# Substitutions in a minibinder against GM16203

The surface this binder covers on GM16203, a protein from the melanogaster subgroup, is mostly helical. Alanine, leucine and isoleucine side chains offer nonpolar contact, while glutamate, lysine and arginine supply charges. The binder is a 74-residue miniprotein with two helices.

Target sequence: MGKSWLYSLKKDDFPAIARALGIKLEGLVEEMRKTLSEFIDQTADEPESVAIIEALEKEYGRRPARRGESHRRRRPWVRSLDFR

Starting binder: SLSREEAGETIRAAARFHRNVRRRYRRAIRSGGASPAELARYENLIDGLGFAREMFIERYRELEREEREAAAAQ

Backbone model:
């Protein structure tokens, strides 16, 4: 499980990741990335957390930022917080 | 990149862990010995596993739709 995907994250990605992992991520993007990196290290022996972190890595590590055609800020993950 | 099958595996794992953590949480409440911080961690993890499951269900459905559209285009 790598950590390079953390450097692809934008500010708006962190709320969903924080909630999925049950942690608080606050402050500047650099601070949130560091907190997330430390959480990954601290939970490396917890199967529940590792499974979710690996899935998040695959989800967010796919990064087709090369397109740049659409800069709309509509993300399903942000709006799906109302679902149960 | 996340495949449809990997999303399905994640959904099932999250559901299994969600049940296991809820069981541990109920046990911690019954014992009366868990600190507020320990209970809060359980509560946050329970919410997070539910949220992550919904996230990957939605991703699974997107991947199914993409597969149908690709098949229809051939």
């Amino acid at each position: 499980m790598g950590k390079s995907w953390l450097y692809s994250l934008k500010k708006d990605d962190f709320p969903a990741i924080a909630r999925a992992l049950g942690i608080k991520l606050e402050g500047l993007v650099e601070e949130m990335r560091k907190t997330l990196s430390e959480f990954i290290d601290q939970t490396a022996d917890e199967p529940e957390s590792v499974a979710i972190i690996e899935a998040l890595e695959k989800e967010y590590g796919r990064r087709p930022a090369r397109r740049g055609e659409s800069h709309r800020r509509r993300r399903p993950w942000v709006r799906s917080l109302d679902f149960r | 990149s996340l495949s449809r099958e990997e999303a399905g595996e994640t959904i099932r794992a999250a559901a299994r862990f969600h049940r296991n953590v809820r069981r541990r949480y109920r046990r911690a409440i019954r014992s009366g010995g868990a600190s507020p911080a320990e209970l809060a961690r359980y509560e946050n993890l329970i919410d997070g596993l539910g949220f992550a499951r919904e996230m990957f269900i939605e991703r699974y459905r997107e991947l199914e739709r993409e597969e149908r559209e690709a098949a229809a285009a051939q």

All structures and binding effects here are computed, and confirming them would take experiments. Each mutant is made from, and compared with, the best design so far, called the template. Substitutions are always in the binder.

## Arg41Gln

Arg41, in the second helix, hydrogen-bonds to the target backbone at Leu21 and Gly22 and rests against Phe39. Introduced into the binder, Arg41Gln gives a predicted affinity that is conserved. Glutamine finds no lasting partner and the binder shifts, suggesting that the arginine's contacts are dispensable. The starting design remains the template.

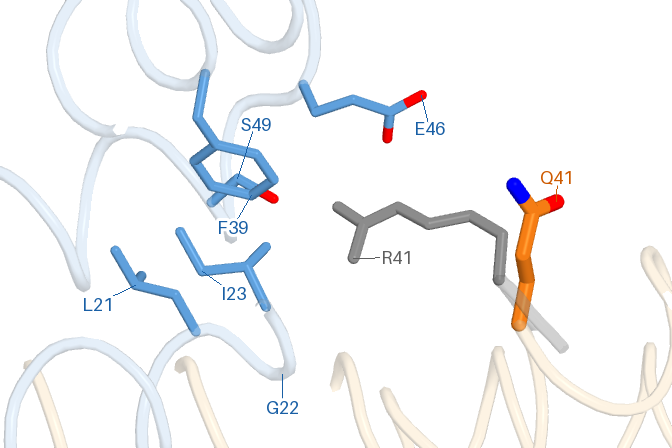
Arg41Gln near target Leu21, Gly22 and Phe39, with the old side chain gray, the new one orange and target residues blue. The close-ups each come from a single predicted structure, whose polar contacts are dashed; some don't hold up in repeat predictions, and the text doesn't count them.

## Arg59Gln

Further along that helix, Arg59 forms a salt bridge with target Glu59, lies against Trp77 and sits near the like-charged Arg62. With Arg59Gln in place, predicted binding is much weaker than for the template. The mutant cannot be placed reliably on the target. Losing the salt bridge probably costs more than relieving the repulsion gains.

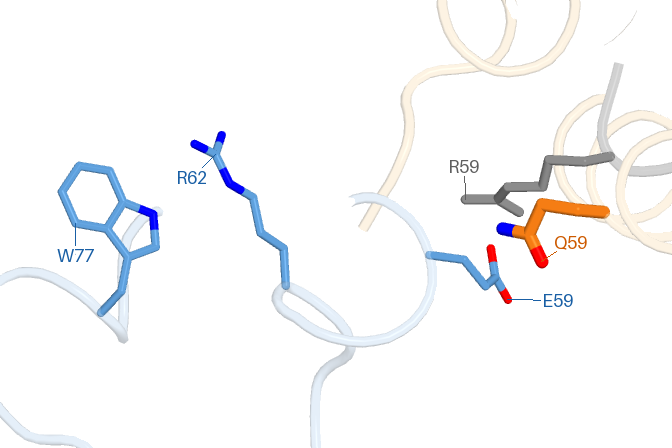
Arg59Gln beside target Glu59, Arg62 and Trp77.

## Phe51Leu

Phe51, midway along the second helix, covers target Ala16, Arg19, Ala20 and Leu81. The Phe51Leu mutant is modelled as a far worse binder than the template. Its bound position is uncertain, but leucine plausibly lacks the broad, flat face needed to cover these small alanines.

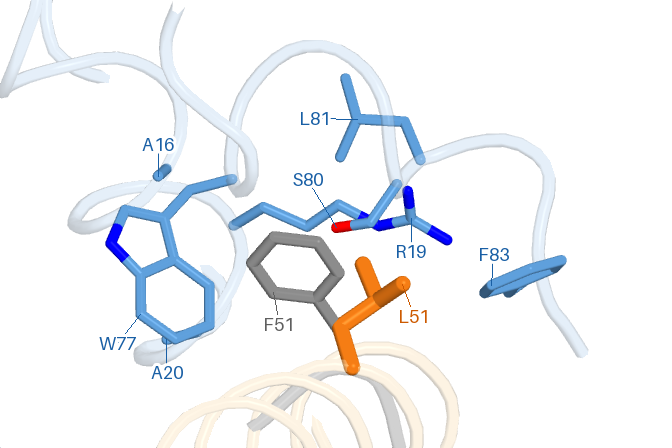
Phe51Leu, overlaid on the template's pose, with target Ala16, Arg19, Ala20 and Leu81.

## Glu6Ile

Glu6, in the first helix, lies along target Lys58 and pairs with its charge. Introducing Glu6Ile severely compromises the computed affinity. No dependable bound arrangement emerges. Isoleucine could meet the lysine's carbon chain but cannot form a salt bridge, so the charge likely matters.

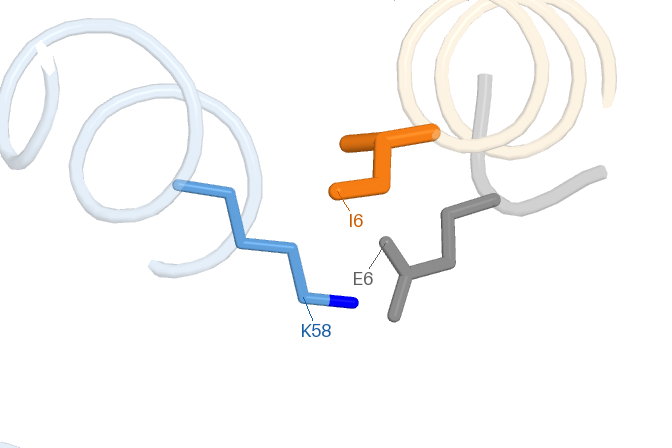
Glu6Ile next to target Lys58.

## Thr10Leu and Phe56Arg

Thr10, in the first helix, touches target Ala55, and Phe56, in the second, contacts target Ala55 and Leu56. With Thr10Leu and Phe56Arg in place, binding is expected to be far weaker. The complex is poorly defined. A charge on this nonpolar patch could be costly, as could crowding by leucine, and the effects cannot be separated.

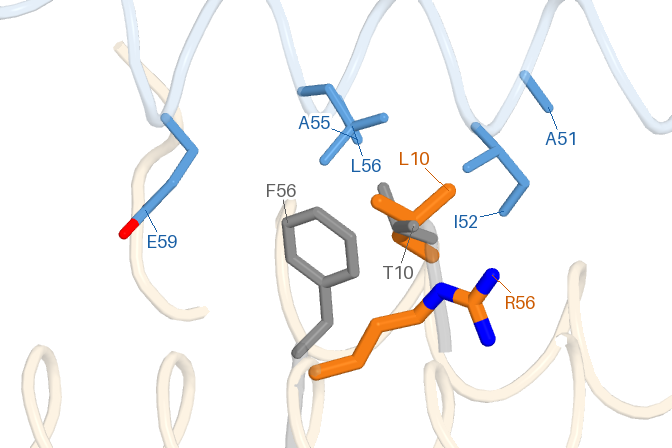
Thr10Leu and Phe56Arg, overlaid on the template's pose, near target Ile52, Ala55 and Leu56.

## Ser1Asp and Phe51Tyr

The binder's terminal Ser1 meets target Arg62, while Phe51 covers the patch around target Ala16. The Ser1Asp and Phe51Tyr mutant looks like a worse binder in the prediction. Asp1 only grazes target Lys58 and Arg62. Tyr51 keeps target Ala16, Arg19 and Ala20 but loses Leu81, and binder Met55 leaves target Trp77. The hydroxyl may disturb packing, though either substitution could be responsible.

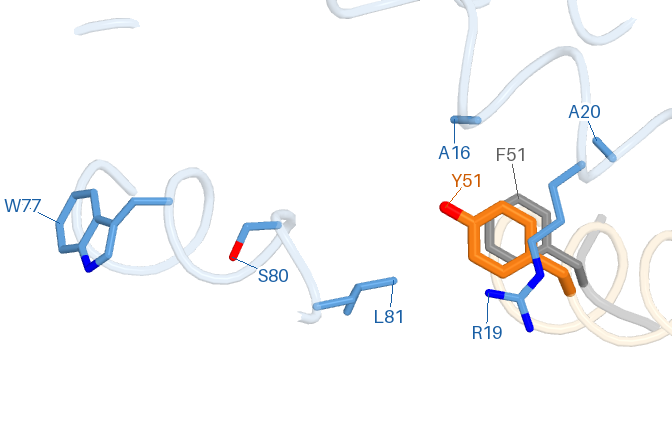
Phe51Tyr with target Ala16, Arg19, Ala20, Trp77 and Leu81.

## Asp47Asn

Asp47, in the second helix, makes a salt bridge with target Arg19. Introduced here, Asp47Asn lowers the predicted affinity. How the mutant docks is unclear. Asparagine is similar in size but neutral, which points to the lost charge.

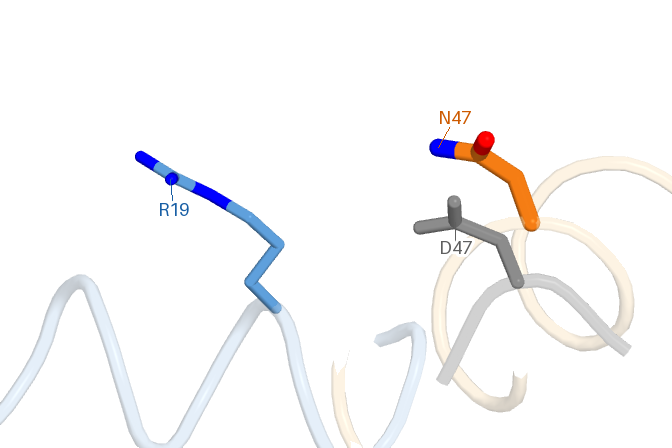
Asp47Asn beside target Arg19.

## Thr10Ile

Thr10 sets a small, branched side chain against target Ala55. With Thr10Ile in place, modelled binding is weaker than for the template. No trustworthy placement results. Isoleucine keeps the branching, so its extra bulk or missing hydroxyl may be the difficulty.

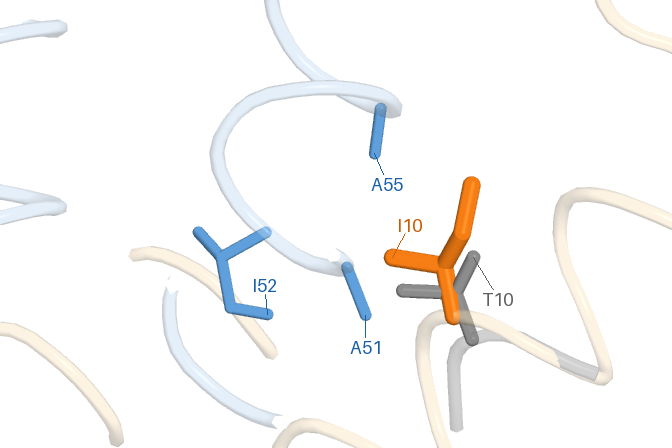
Thr10Ile near target Ala51, Ile52 and Ala55.

## Thr10Gly

Thr10Gly removes the side chain that touches target Ala55. This mutant is predicted to be a worse binder, again without a settled position. Glycine offers little packing and tends to destabilize helices. Since both larger and smaller residues fare worse, threonine's size or hydroxyl seems to suit this site.

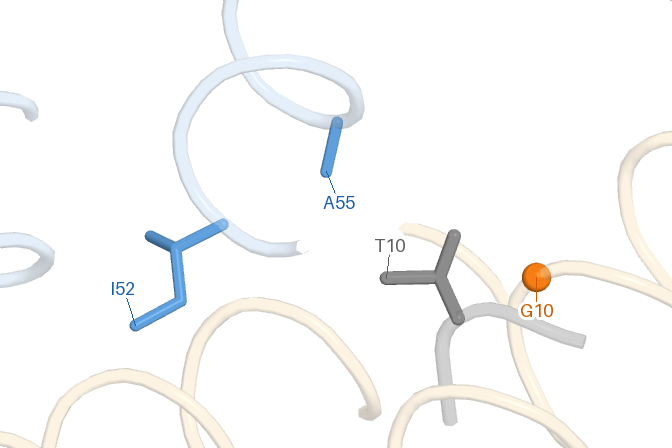
Thr10Gly with target Ile52 and Ala55.

## Asn44Gly and Ala72Leu

In the second helix, Asn44 rests on target Gly22, while Ala72, near the end, has no stable target contact. Together, Asn44Gly and Ala72Leu compromise the computed affinity. Gly44 only brushes target Gly22, and Leu72 gains no partner. Lost packing or a looser helix could account for this, but neither substitution is tested alone.

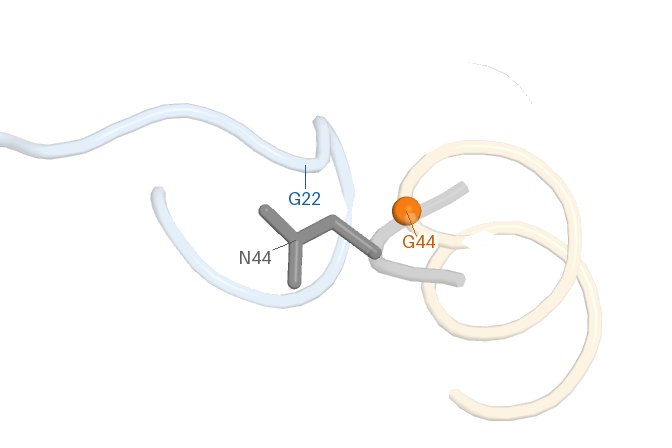
Asn44Gly next to target Gly22.

## His18Arg and Ala72Leu

Neither His18, in the first helix, nor Ala72 touches the target consistently. With His18Arg and Ala72Leu in place, predicted binding is stronger, and both enter the template.

The new side chains make no lasting contact either, but the binder shifts. Its Thr10 reaches target Ile52, its Ala13 meets target Glu48, and its Arg16 forms a salt bridge with that glutamate. Meanwhile, binder Asp47 parts from target Arg19. The contacts do not explain how the substitutions cause this shift.

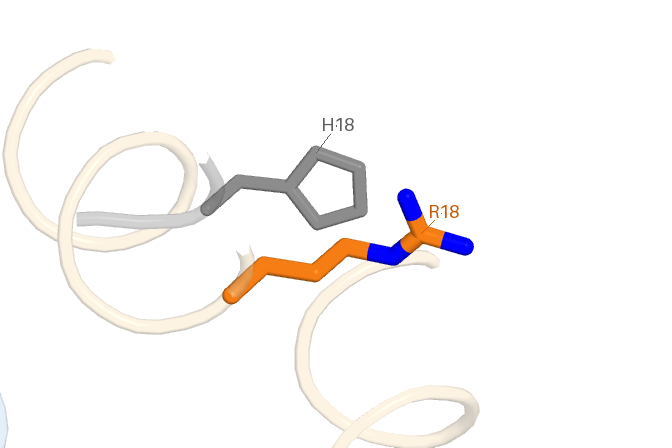
His18Arg, with no target residue close enough to draw.

## Glu6Tyr and Phe56Ala

In the new template, Glu6 still pairs with target Lys58, and Phe56 covers target Ala55 and Leu56. The Glu6Tyr and Phe56Ala mutant is modelled as a much worse binder. It has no reliable docking arrangement. Removing a charge pair and a large nonpolar contact probably hurts, in unknown proportions.

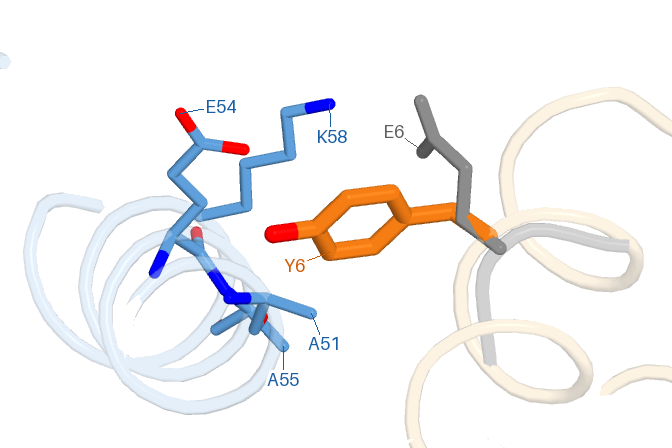
Glu6Tyr, overlaid on the template's pose, near target Glu54, Ala55 and Lys58.

## Arg16Lys and Arg24Asn

From the first helix, Arg16 and Arg24 form salt bridges with target Glu48 and Glu46, respectively. Introducing Arg16Lys and Arg24Asn sharply reduces the expected affinity.

Lys16 keeps its bridge, but Asn24 disengages and binder Ala13 leaves target Glu48. Binder Asp47 regains target Arg19 and binder Arg59 settles against target Glu59, without making up the loss. The missing bridge at position 24 is a plausible cause, though the lysine may contribute.

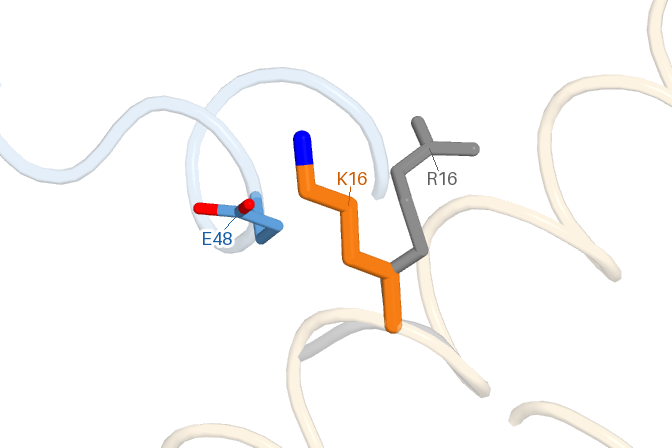
Arg16Lys beside target Glu48, with the template overlaid on the mutant's pose.

## Leu2Ala and Ala52Glu

Leu2, in the opening loop, lies against target Ala55 and Lys58, and Ala52, in the second helix, meets target Ala20. With Leu2Ala and Ala52Glu in place, computed binding is far weaker. The bound geometry is uncertain. Trimming the leucine may cost packing, while glutamate may force a charge into a tight, nonpolar space.

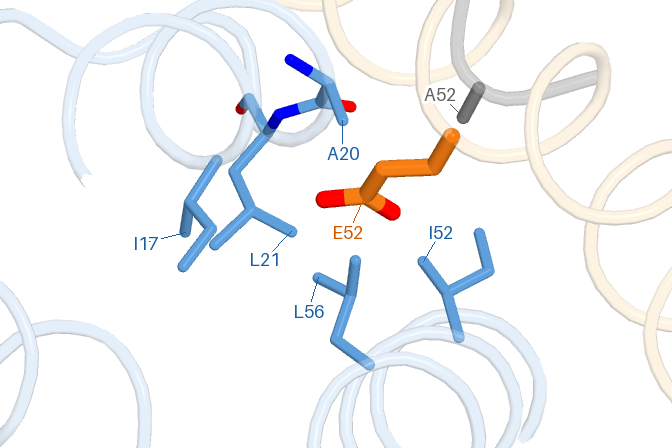
Ala52Glu, overlaid on the template's pose, among target Ala20, Leu21, Ile52 and Leu56.

## Leu49Val

Leu49, in the second helix, makes only light contact with target Ala20 and Ile52. The Leu49Val mutant looks like a worse binder in the prediction. Valine keeps those light contacts, but binder Ala13 loses target Glu48. A shorter side chain less suited to helices may subtly alter how the binder sits.

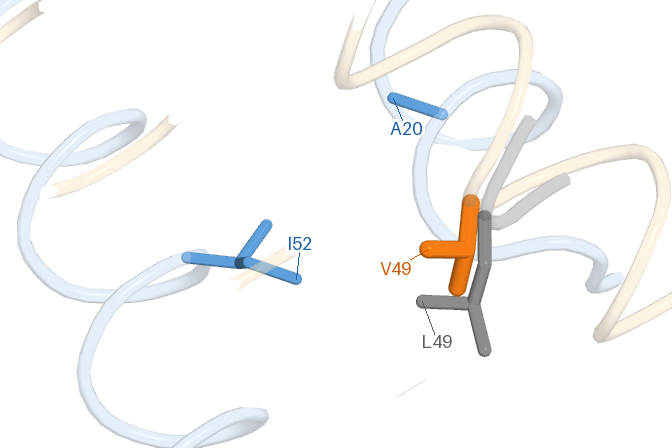
Leu49Val near target Ala20 and Ile52.

## Phe17Tyr

Phe17, in the first helix, lies across target Glu46, Glu48 and Ser49. Introduced into the binder, Phe17Tyr greatly improves the predicted affinity and is carried forward.

The ring keeps the same neighbours, and binder Leu2 and Arg59 gain packing against target Glu59. Tyrosine's hydroxyl probably suits this polar, acidic patch, adding a hydrogen-bond donor while preserving the aromatic face.

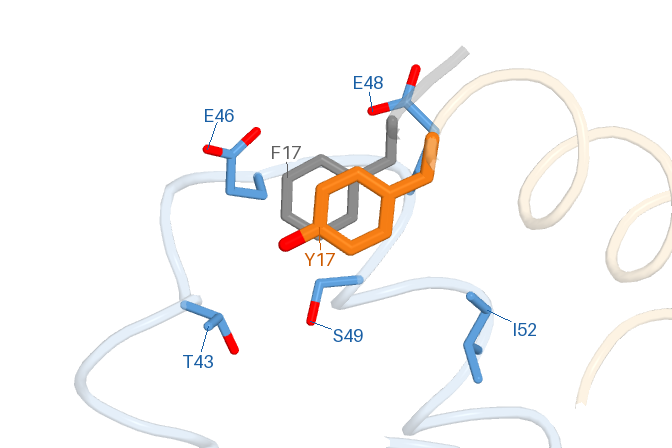
Phe17Tyr with target Glu46, Glu48 and Ser49.

## Ala13Val

Ala13, one helical turn from binder Tyr17, rests against target Glu48. With Ala13Val in place, modelled binding is stronger, and this mutant becomes the template.

Valine only skims target Glu48, Ala51 and Ile52. Elsewhere, binder Asn20 gains a hydrogen bond to target Glu48, and binder Asn44 and Asp47 regain target Gly22 and Arg19. In exchange, binder Leu2, Thr10 and Arg16 lose their links to target Glu59, Ile52 and Glu48, respectively. The benefit may come from this redistribution more than from valine's own packing.

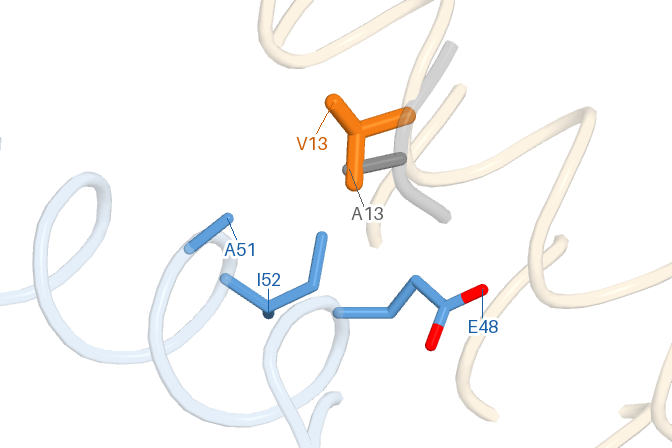
Ala13Val near target Glu48, Ala51 and Ile52.

## Val13Lys

Val13 sits lightly against target Glu48, Ala51 and Ile52. The Val13Lys mutant is predicted to be a far worse binder, so valine stays.

Lysine forms a salt bridge with target Glu54 and the binder moves, bringing its Tyr17 onto target Pro47 and Ala51 and its Val21 onto target Glu48. However, binder Glu6 loses target Lys58, and binder Asn20 loses its hydrogen bond. The new charge pair seems to come at the expense of more useful interactions.

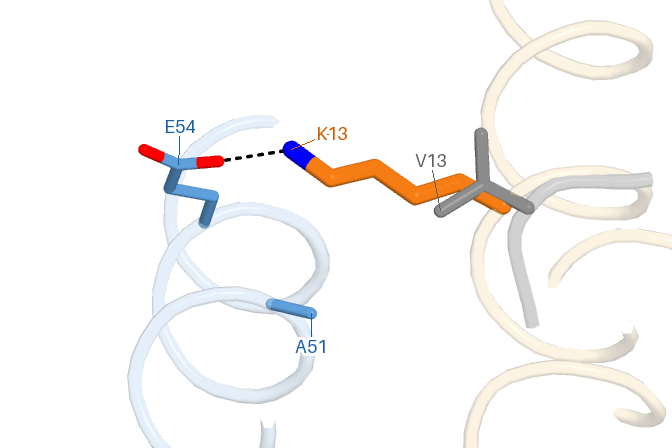
Val13Lys near target Ala51 and Glu54, with the template overlaid on the mutant's pose.

## The final design and what the target favors

The best design carries Ala13Val, Phe17Tyr, His18Arg and Ala72Leu. It is predicted to bind far better than the starting design, with a confidently modelled interface.

Final binder: SLSREEAGETIRVAARYRRNVRRRYRRAIRSGGASPAELARYENLIDGLGFAREMFIERYRELEREEREAALAQ

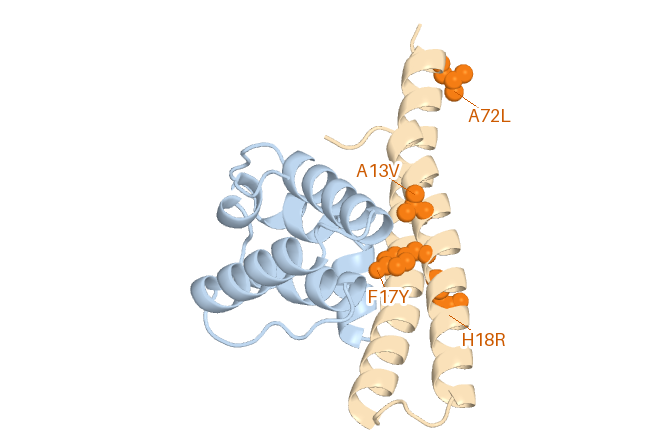
The final complex, with the target pale blue, the binder pale orange and side chains that differ from the start as orange spheres.

The predictions favor large nonpolar side chains over the target's alanine-bearing patches. Binder Phe51 covers target Ala16 and Ala20, and binder Phe56 covers target Ala55 and Leu56, although position 56 is tested only in double mutants. The polar patch favors tyrosine at binder position 17, which hydrogen-bonds to target Glu46 in the final model.

They also favor complementary charges: binder Glu6, Asp47 and Arg59 opposite target Lys58, Arg19 and Glu59, and probably binder Arg24 opposite target Glu46. Among the residues tried, the binder does best with threonine at 10, valine at 13 and leucine at 49. Its Arg18 and Leu72 help as a pair, for reasons that remain unclear.

On this computed evidence, a binder should avoid neutralizing those salt bridges, shrinking its aromatic side chains or placing lysine at position 13, and should probably keep charges out of positions 52 and 56, which face nonpolar surface.